A phenylalanine ends the chain of the target, a YubB ferredoxin-like domain-containing protein from Sulfobacillus, and sat at one edge of a site made mostly of β-strands. The binder was a 124-residue nanobody, numbered here sequentially along its chain, as is the target. All structures and binding outcomes below were computed, and none was measured.

Target sequence: MPNWCTNTLTITGPSSLVSQWAQTMQGSSVSWPDAGDADVVPAVLPLCFHRGVPIPADIVRQGFSPAGYDWCRRHWGTKWEPREFAENVPEVSVQPDGSATAFYRFDTAWSPPLAWLHTVAAHWPALTFALEYEEPDNAVSGDALWRDGQCVRRMAF

Starting nanobody: EVQLVESGGGLVQPGGSLRLSCAASGRLTNIYVIGWYRQAPGKGRELVAGIRVSGGRTGYADSVKGRFTISRDNAKNTLYLQMNSLRPEDTAVYYCAFRPRLTPDSSAEENDYWGQGTLVTVSS

A model of the two together, with the target as the first chain:
């Protein structure tokens, strides 16, 4: 069992674009041909790393161990799709100025999905992404902020 | 209702030291990180140093690591930034900030508490 990293993620911007982002990121991940316990991820996820940073088909064909594992660690920053979503994720609120915030809480294995967010934020420059993460057993914590497609704040504690 | 007041800025020569203070008053709840930011003329505001409220661990921007030290006093009402080996590029208005945790009803940064700032000028 990995140590679980708890993540709080917000996506803020024009209401229609936040909705489009949330819909785009909802979906199903890959099925690994060497499947075992690594395939216990639900068929449809409210936030799916594969939807934002797709695993190449040739990596999927090779299987999770070691090709998929190494690829996900490198390109997502964590080996598995998100887990342990709260009910009704994302929670969406509309701000007085007509912008919206989508709020996610989920766990990742060992580490936060910083590499995934670096790539996704660059593709959605009109959205602001904020991440807080914590893995208390190893005293790992931090936060990051992406604005205009770039990481503008990064703090590790 | 919450007020943050910075002090300790001034003019200093390169290689010198300053100690900034930030006095906090009012009801502060759900605070995740307290820290120092700076803004040089014509540039955006950048993070300098922070303390995670839970557990007290600190973090620093690479540009100040080894030269600046963030701390707070035992009463937890005052935040400090000890700045050593100052350089001309450290010239900026320095702000303290208290950042609440992210929540479903918040935009990033819109719920942060900020001081008015204190000017630090490093010139020969």
């Amino acid at each position: 069992m990995p140590n679980w990293c708890t993540n709080t993620l917000t996506i803020t911007g024009p209401s229609s674009l936040v909705s489009q982002w949330a819909q785009t990121m909802q979906g199903s991940s890959v099925s690994w041909p060497d499947a075992g316990d690594a395939d216990v991820v639900p068929a449809v996820l409210p936030l799916c790393f594969h939807r934002g940073v797709p695993i190449p088909a040739d990596i999927v064909r090779q299987g999770f161990s070691p090709a998929g594992y190494d690829w996900c660690r490198r390109h997502w920053g964590t080996k598995w799709e998100p887990r342990e979503f709260a009910e009704n994720v994302p929670e969406v609120s509309v701000q007085p100025d007509g912008s919206a915030t989508a709020f996610y809480r989920f766990d990742t294995a060992w580490s936060p999905p910083l590499a995934w967010l670096h790539t996704v934020a660059a593709h959605w420059p009109a959205l602001t992404f904020a991440l807080e993460y914590e893995e208390p057993d190893n005293a790992v914590s931090g936060d990051a902020l992406w604005r205009d497609g770039q990481c503008v704040r990064r703090m590790a504690f | 209702e919450v007020q943050l007041v910075e002090s300790g800025g001034g003019l200093v020569q390169p290689g010198g030291s300053l100690r900034l203070s930030c006095a906090a008053s009012g009801r502060l709840t759900n605070i995740y990180v307290i820290g120092w930011y700076r803004q040089a003329p014509g540039k955006g505001r950048e993070l300098v140093a922070g303390i995670r409220v839970s557990g007290g661990r600190t973090g620093y921007a690479d540009s100040v690591k080894g030269r600046f030290t963030i701390s707070r006093d035992n009463a937890k009402n005052t935040l400090y930034l000890q700045m050593n080996s100052l350089r001309p590029e450290d010239t900026a208005v320095y702000y303290c900030a208290f950042r609440p945790r992210l929540t479903p009803d918040s935009s990033a940064e819109e719920n942060d508490y900020w001081g008015q700032g204190t000017l630090v000028t490093v010139s020969s």

In the starting model, the binder's V33, R52 and R57 gathered around that phenylalanine, F157, while Y32 hydrogen-bonded to the target's G142 and D143. CDR3 lay across the strands, mixing nonpolar contacts with salt bridges. Each step mutated the best binder so far, called the template, and was judged against it.

Step 1 was P104S, and the predicted result was a large loss in affinity. In CDR3, P104 had rested against the target's E91 and F103, with its backbone hydrogen-bonded to S93. With serine, no reliable complex emerged. Proline's ring probably both covered the aromatic side chain and held the loop in shape, and a small, flexible polar residue would do neither well.

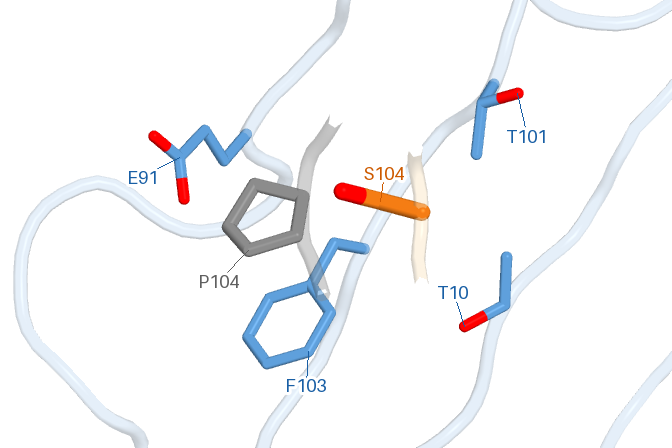
P104S near the target's T10, E91, T101 and F103, with the old side chain gray, the new one orange and target residues blue. Each close-up shows one of several predicted models, with close polar atoms joined by dashes; a bond that most other predictions lack is treated as absent in the text.

In step 2, R101I/T103I/P104T in CDR3 strongly disfavored binding in the model, which could not place the variant with confidence. The binder's R101 had formed a salt bridge with the target's E132, while T103 only grazed the target's T10 and F103. Given step 1, losing P104 could have been enough, though the mutations were not separated.

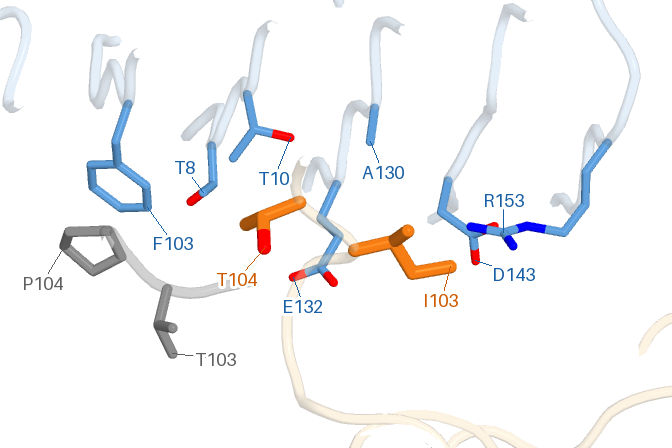
P104T and T103I overlaid on the template's pose, near target residues including T8, T10, F103 and E132.

Step 3 evaluated T58G/T103S/A108P, which was predicted to bind more strongly and became the template. Position 58 in CDR2 and position 103 in CDR3 stayed in light contact with the target. The clearest change was at 108, where alanine had only brushed the target's A130 and L145 and proline settled against both. A rigid nonpolar ring suits such a patch, although this step alone could not assign the credit.

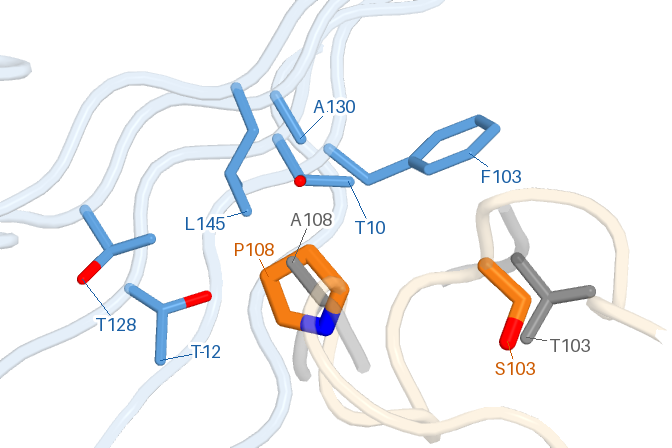
A108P and T103S, with target residues including T10, F103, A130 and L145.

The step 4 variant, R101P/D105Y, was expected to bind the target better and was carried forward. By then the binder's R101 only skimmed the target's E132, as did the proline replacing it. Y105 traded the aspartate's hydrogen bond to the target's S93 for slight contact with E91, S93 and Q95, and the binder's E109 lost some packing against the target's R147. These contacts did not explain the gain. Proline may have stiffened CDR3, or removing a negative charge near E91 may have helped.

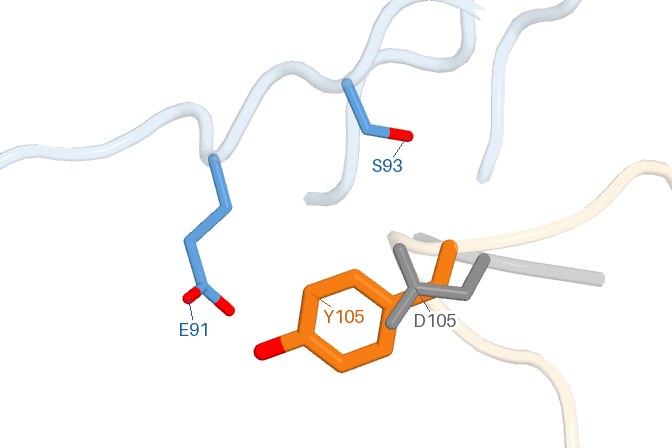
D105Y beside the target's E91 and S93.

For step 5, V33S, the computed verdict was a gain in affinity, and this variant became the template. The CDR1 valine had pressed against the target's F157, which serine hardly reached. Elsewhere, the binder's P108 extended its contact to the target's T128. Giving up a hydrophobic contact is an unusual way to improve, and the smaller residue may have let the whole binder seat more comfortably.

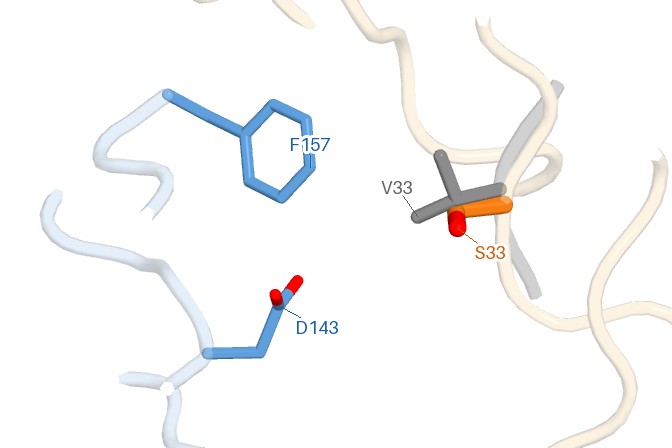
V33S with the target's D143 and F157.

In step 6, G58I had a neutral influence on predicted binding and was not kept. Like glycine, isoleucine stayed at the fringe of the site, brushing the target's F157 and also A156. The binder's Y32 and R57 gained packing against the target's F157 and A139, respectively, while its R99 lost packing against R153. The small shifts apparently balanced out.

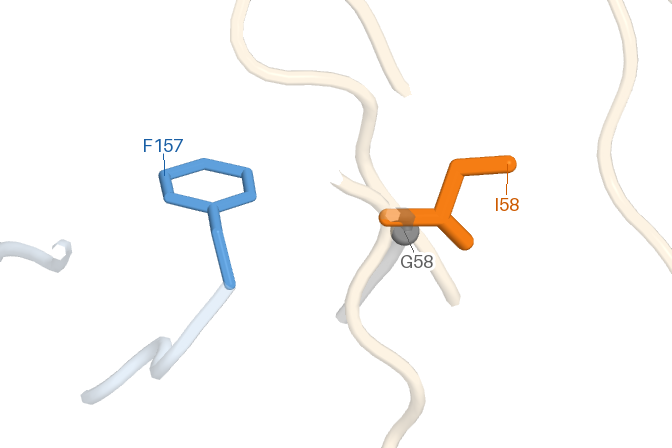
G58I near the target's F157.

Step 7 tested G50I/G58V/L102N, which was modelled as binding far more weakly, with no dependable pose. The binder's L102 had nestled among the target's T8, T10, A130, L131 and E132, with a backbone hydrogen bond to E132. Polar asparagine would be a poor substitute on that surface, and isoleucine at 50 might have crowded the target's M155 and F157. G58V was the least likely cause, since isoleucine had been tolerated there.

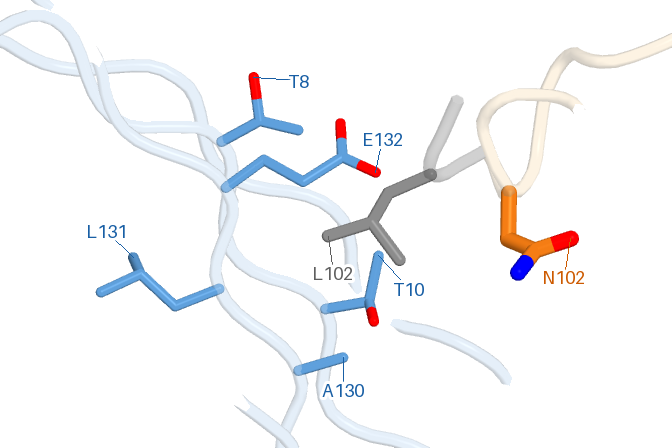
L102N overlaid on the template's pose, among the target's T8, T10, A130, L131 and E132.

The G58P variant of step 8 was predicted to bind about the same, so the template stood. Proline, like glycine, made only glancing contact with the target's F157. That such different residues were interchangeable suggested that position 58 contributed little to the interface.

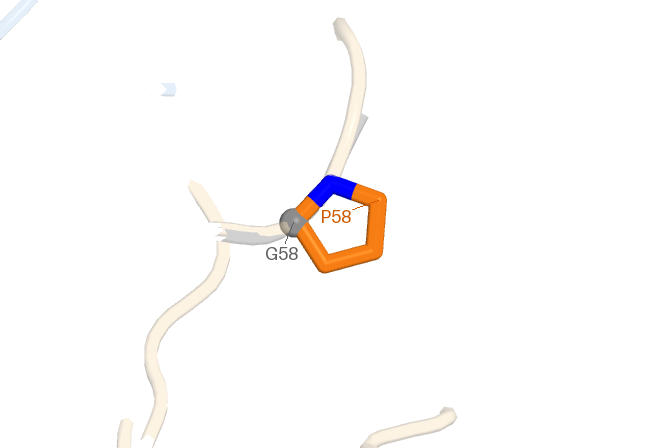
G58P, with no target residue close enough to be drawn.

Step 9, S103D/Y105A/P108S, came out as a large predicted loss in affinity, and the binder could not be placed reliably. In the template, Y105 now hydrogen-bonded to the target's E91, and P108 covered the target's T128, A130 and L145. Alanine cannot make that bond, and serine offers little nonpolar surface. Aspartate at 103 also introduced a charge close to the target's T10, T101 and F103. Any of these could have contributed.

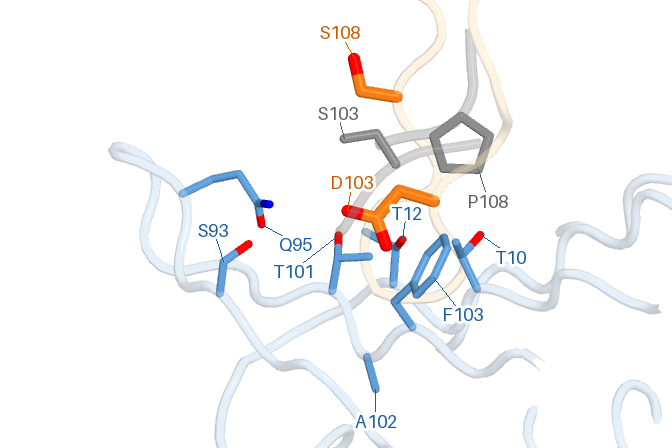
P108S and S103D overlaid on the template's pose, near target residues including T10, T12, T101 and F103.

In step 10, Y32L/G50W/L102Q heavily disfavored modelled binding and left no trustworthy complex. The binder's Y32 had lain against the target's E132 and D143, hydrogen-bonding to D143 and the backbone of G142, which a leucine side chain cannot do. As in step 7, the variant also paired a bulky residue at 50 with a polar amide at 102, so their effects remained entangled.

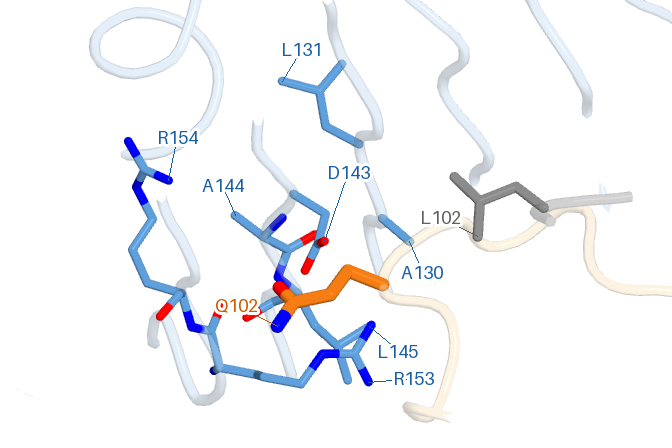
L102Q overlaid on the template's pose, with target residues including A130, L131, D143 and L145.

Step 11 evaluated G59L/P108A, which was predicted to bind much more weakly and yielded no convincing pose. Alanine at 108 offered less surface for the target's T128, A130 and L145, but the starting design had docked with alanine there. That cast suspicion on G59L as well. The CDR2 glycine lay close to the target's M155, A156 and F157, where leucine may not have had room.

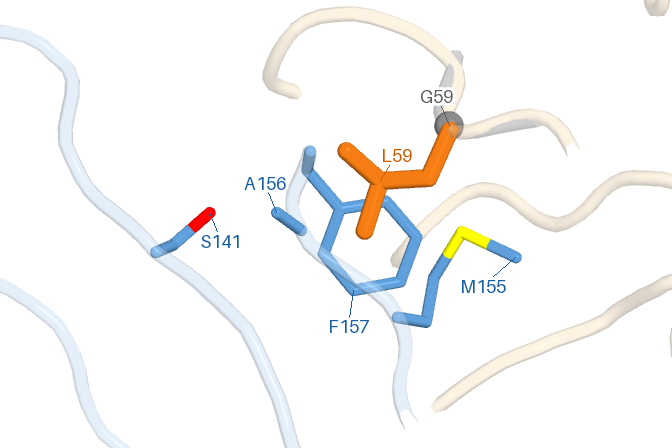
G59L overlaid on the template's pose, near the target's S141, M155, A156 and F157.

The step 12 variant, I51R/R57K/L102I, bound worse in the prediction. Isoleucine at 102 kept leucine's contacts and also reached the target's L9, while position 51 remained marginal to F157. K57 still leaned on the target's F157 but lost the arginine's hydrogen bonds to the backbone of A139 and F157. That was the most visible cost, suggesting that positive charge alone could not replace the guanidinium group, though arginine at 51 may also have disturbed the nanobody's fold.

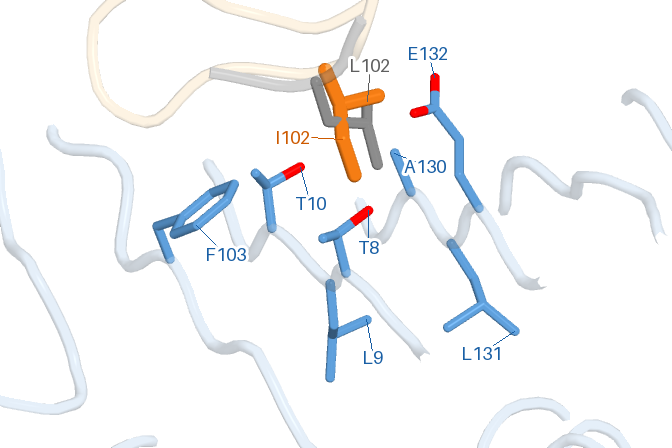
L102I among the target's T8, L9, T10, F103, A130, L131 and E132.

For step 13, P104F, the computed outcome was a steep loss in affinity, with no credible docking. Phenylalanine might have seemed a natural partner for the target's F103, yet it failed as serine had. Proline's compact shape and constrained backbone, which hydrogen-bonded to the target's S93, therefore seemed to matter more than hydrophobicity alone.

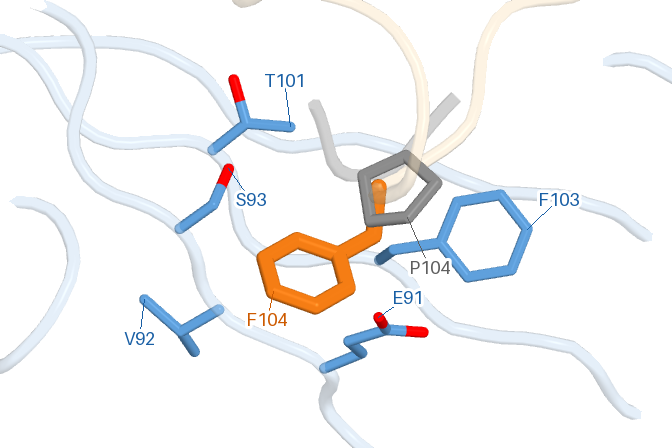
P104F overlaid on the template's pose, beside the target's E91, V92, S93, T101 and F103.

In step 14, S103T/Y105G disfavored predicted binding. Threonine restored the starting residue at 103 and touched the target only lightly. Glycine at 105 gave up the tyrosine's hydrogen bond to the target's E91, and neighboring P104 lost its backbone bond to S93. A more flexible loop at 105 was a plausible cause, though Y105G was not tested alone.

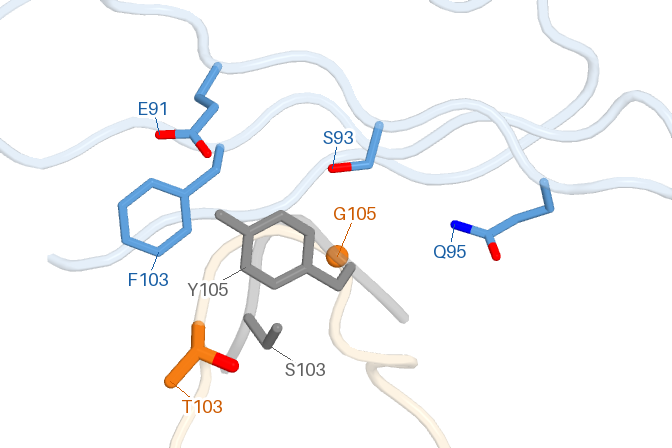
Y105G and S103T with the target's E91, S93, Q95 and F103.

Step 15 tested R52T, which was expected to bind more weakly than the template. The CDR2 arginine had formed a salt bridge with the target's E134, hydrogen-bonded to S141, and lain against S141 and F157. Threonine kept only the F157 contact, presumably being too short to reach the polar partners and lacking the charge to pair with E134.

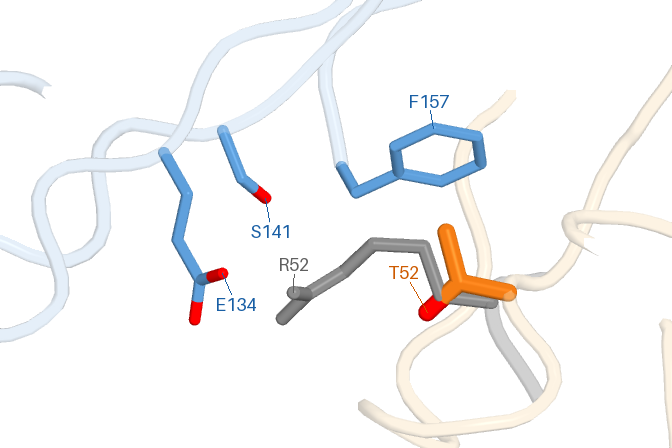
R52T with the target's E134, S141 and F157.

The P108N variant of step 16 was predicted to bind far worse. Where proline had covered the target's T128, A130 and L145, asparagine held no consistent contact, and the binder shifted. Its E109 lost both the contact with the target's L145 and the salt bridges to R147 and R153. This single mutation suggested that P108 anchored its end of CDR3 and positioned the charged residue next to it.

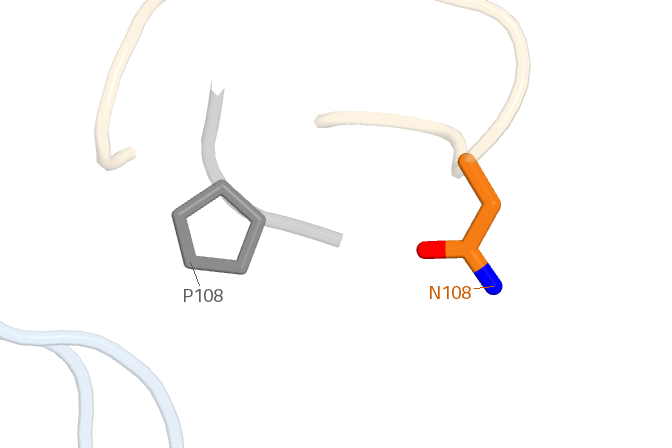
P108N, with the old binder overlaid on the new pose and no target residue close enough to be drawn.

The best design overall was the template from step 5, carrying V33S/T58G/R101P/T103S/D105Y/A108P. It was predicted to bind far better than the starting nanobody, with a confidently modelled interface.

Final nanobody: EVQLVESGGGLVQPGGSLRLSCAASGRLTNIYSIGWYRQAPGKGRELVAGIRVSGGRGGYADSVKGRFTISRDNAKNTLYLQMNSLRPEDTAVYYCAFRPPLSPYSSPEENDYWGQGTLVTVSS

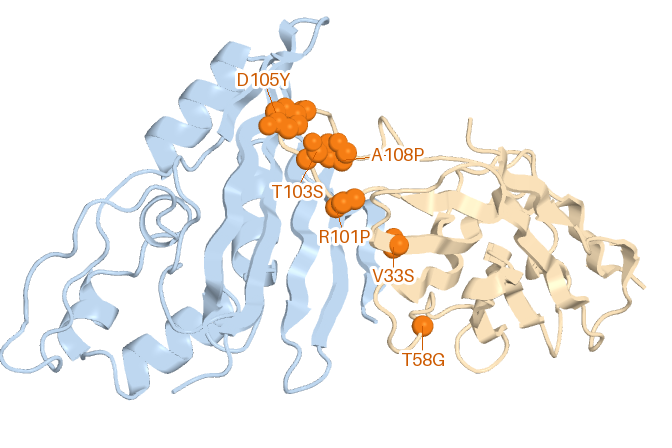
The final complex, with the target pale blue, the binder pale orange and side chains that differ from the start as orange spheres.

For this target, the predictions favored a CDR3 that laid compact nonpolar residues across the strands. Proline suited position 104, against the target's E91 and F103, and position 108, over T128, A130 and L145. Between the target's T8, T10 and A130, position 102 appeared to need an aliphatic side chain such as leucine, though it was only changed alongside other mutations.

Around that core, the models favored polar partners with enough reach: the binder's R52 for the target's E134 and S141, R57 for the backbone of A139 and F157, Y32 for G142 and D143, and Y105 for E91. The binder's R99 and E109 also held salt bridges, to the target's D143 and to R147 and R153 respectively, and framework L47 lay against the target's R153 and M155, but none of these was mutated. Serine was preferred to valine at 33, and position 58 was permissive.

The predictions argued most clearly against replacing P104, putting a polar residue at 108 or shortening R52. On evidence from combined mutations only, they also discouraged polar residues at 102 and bulky ones in place of G50 or G59.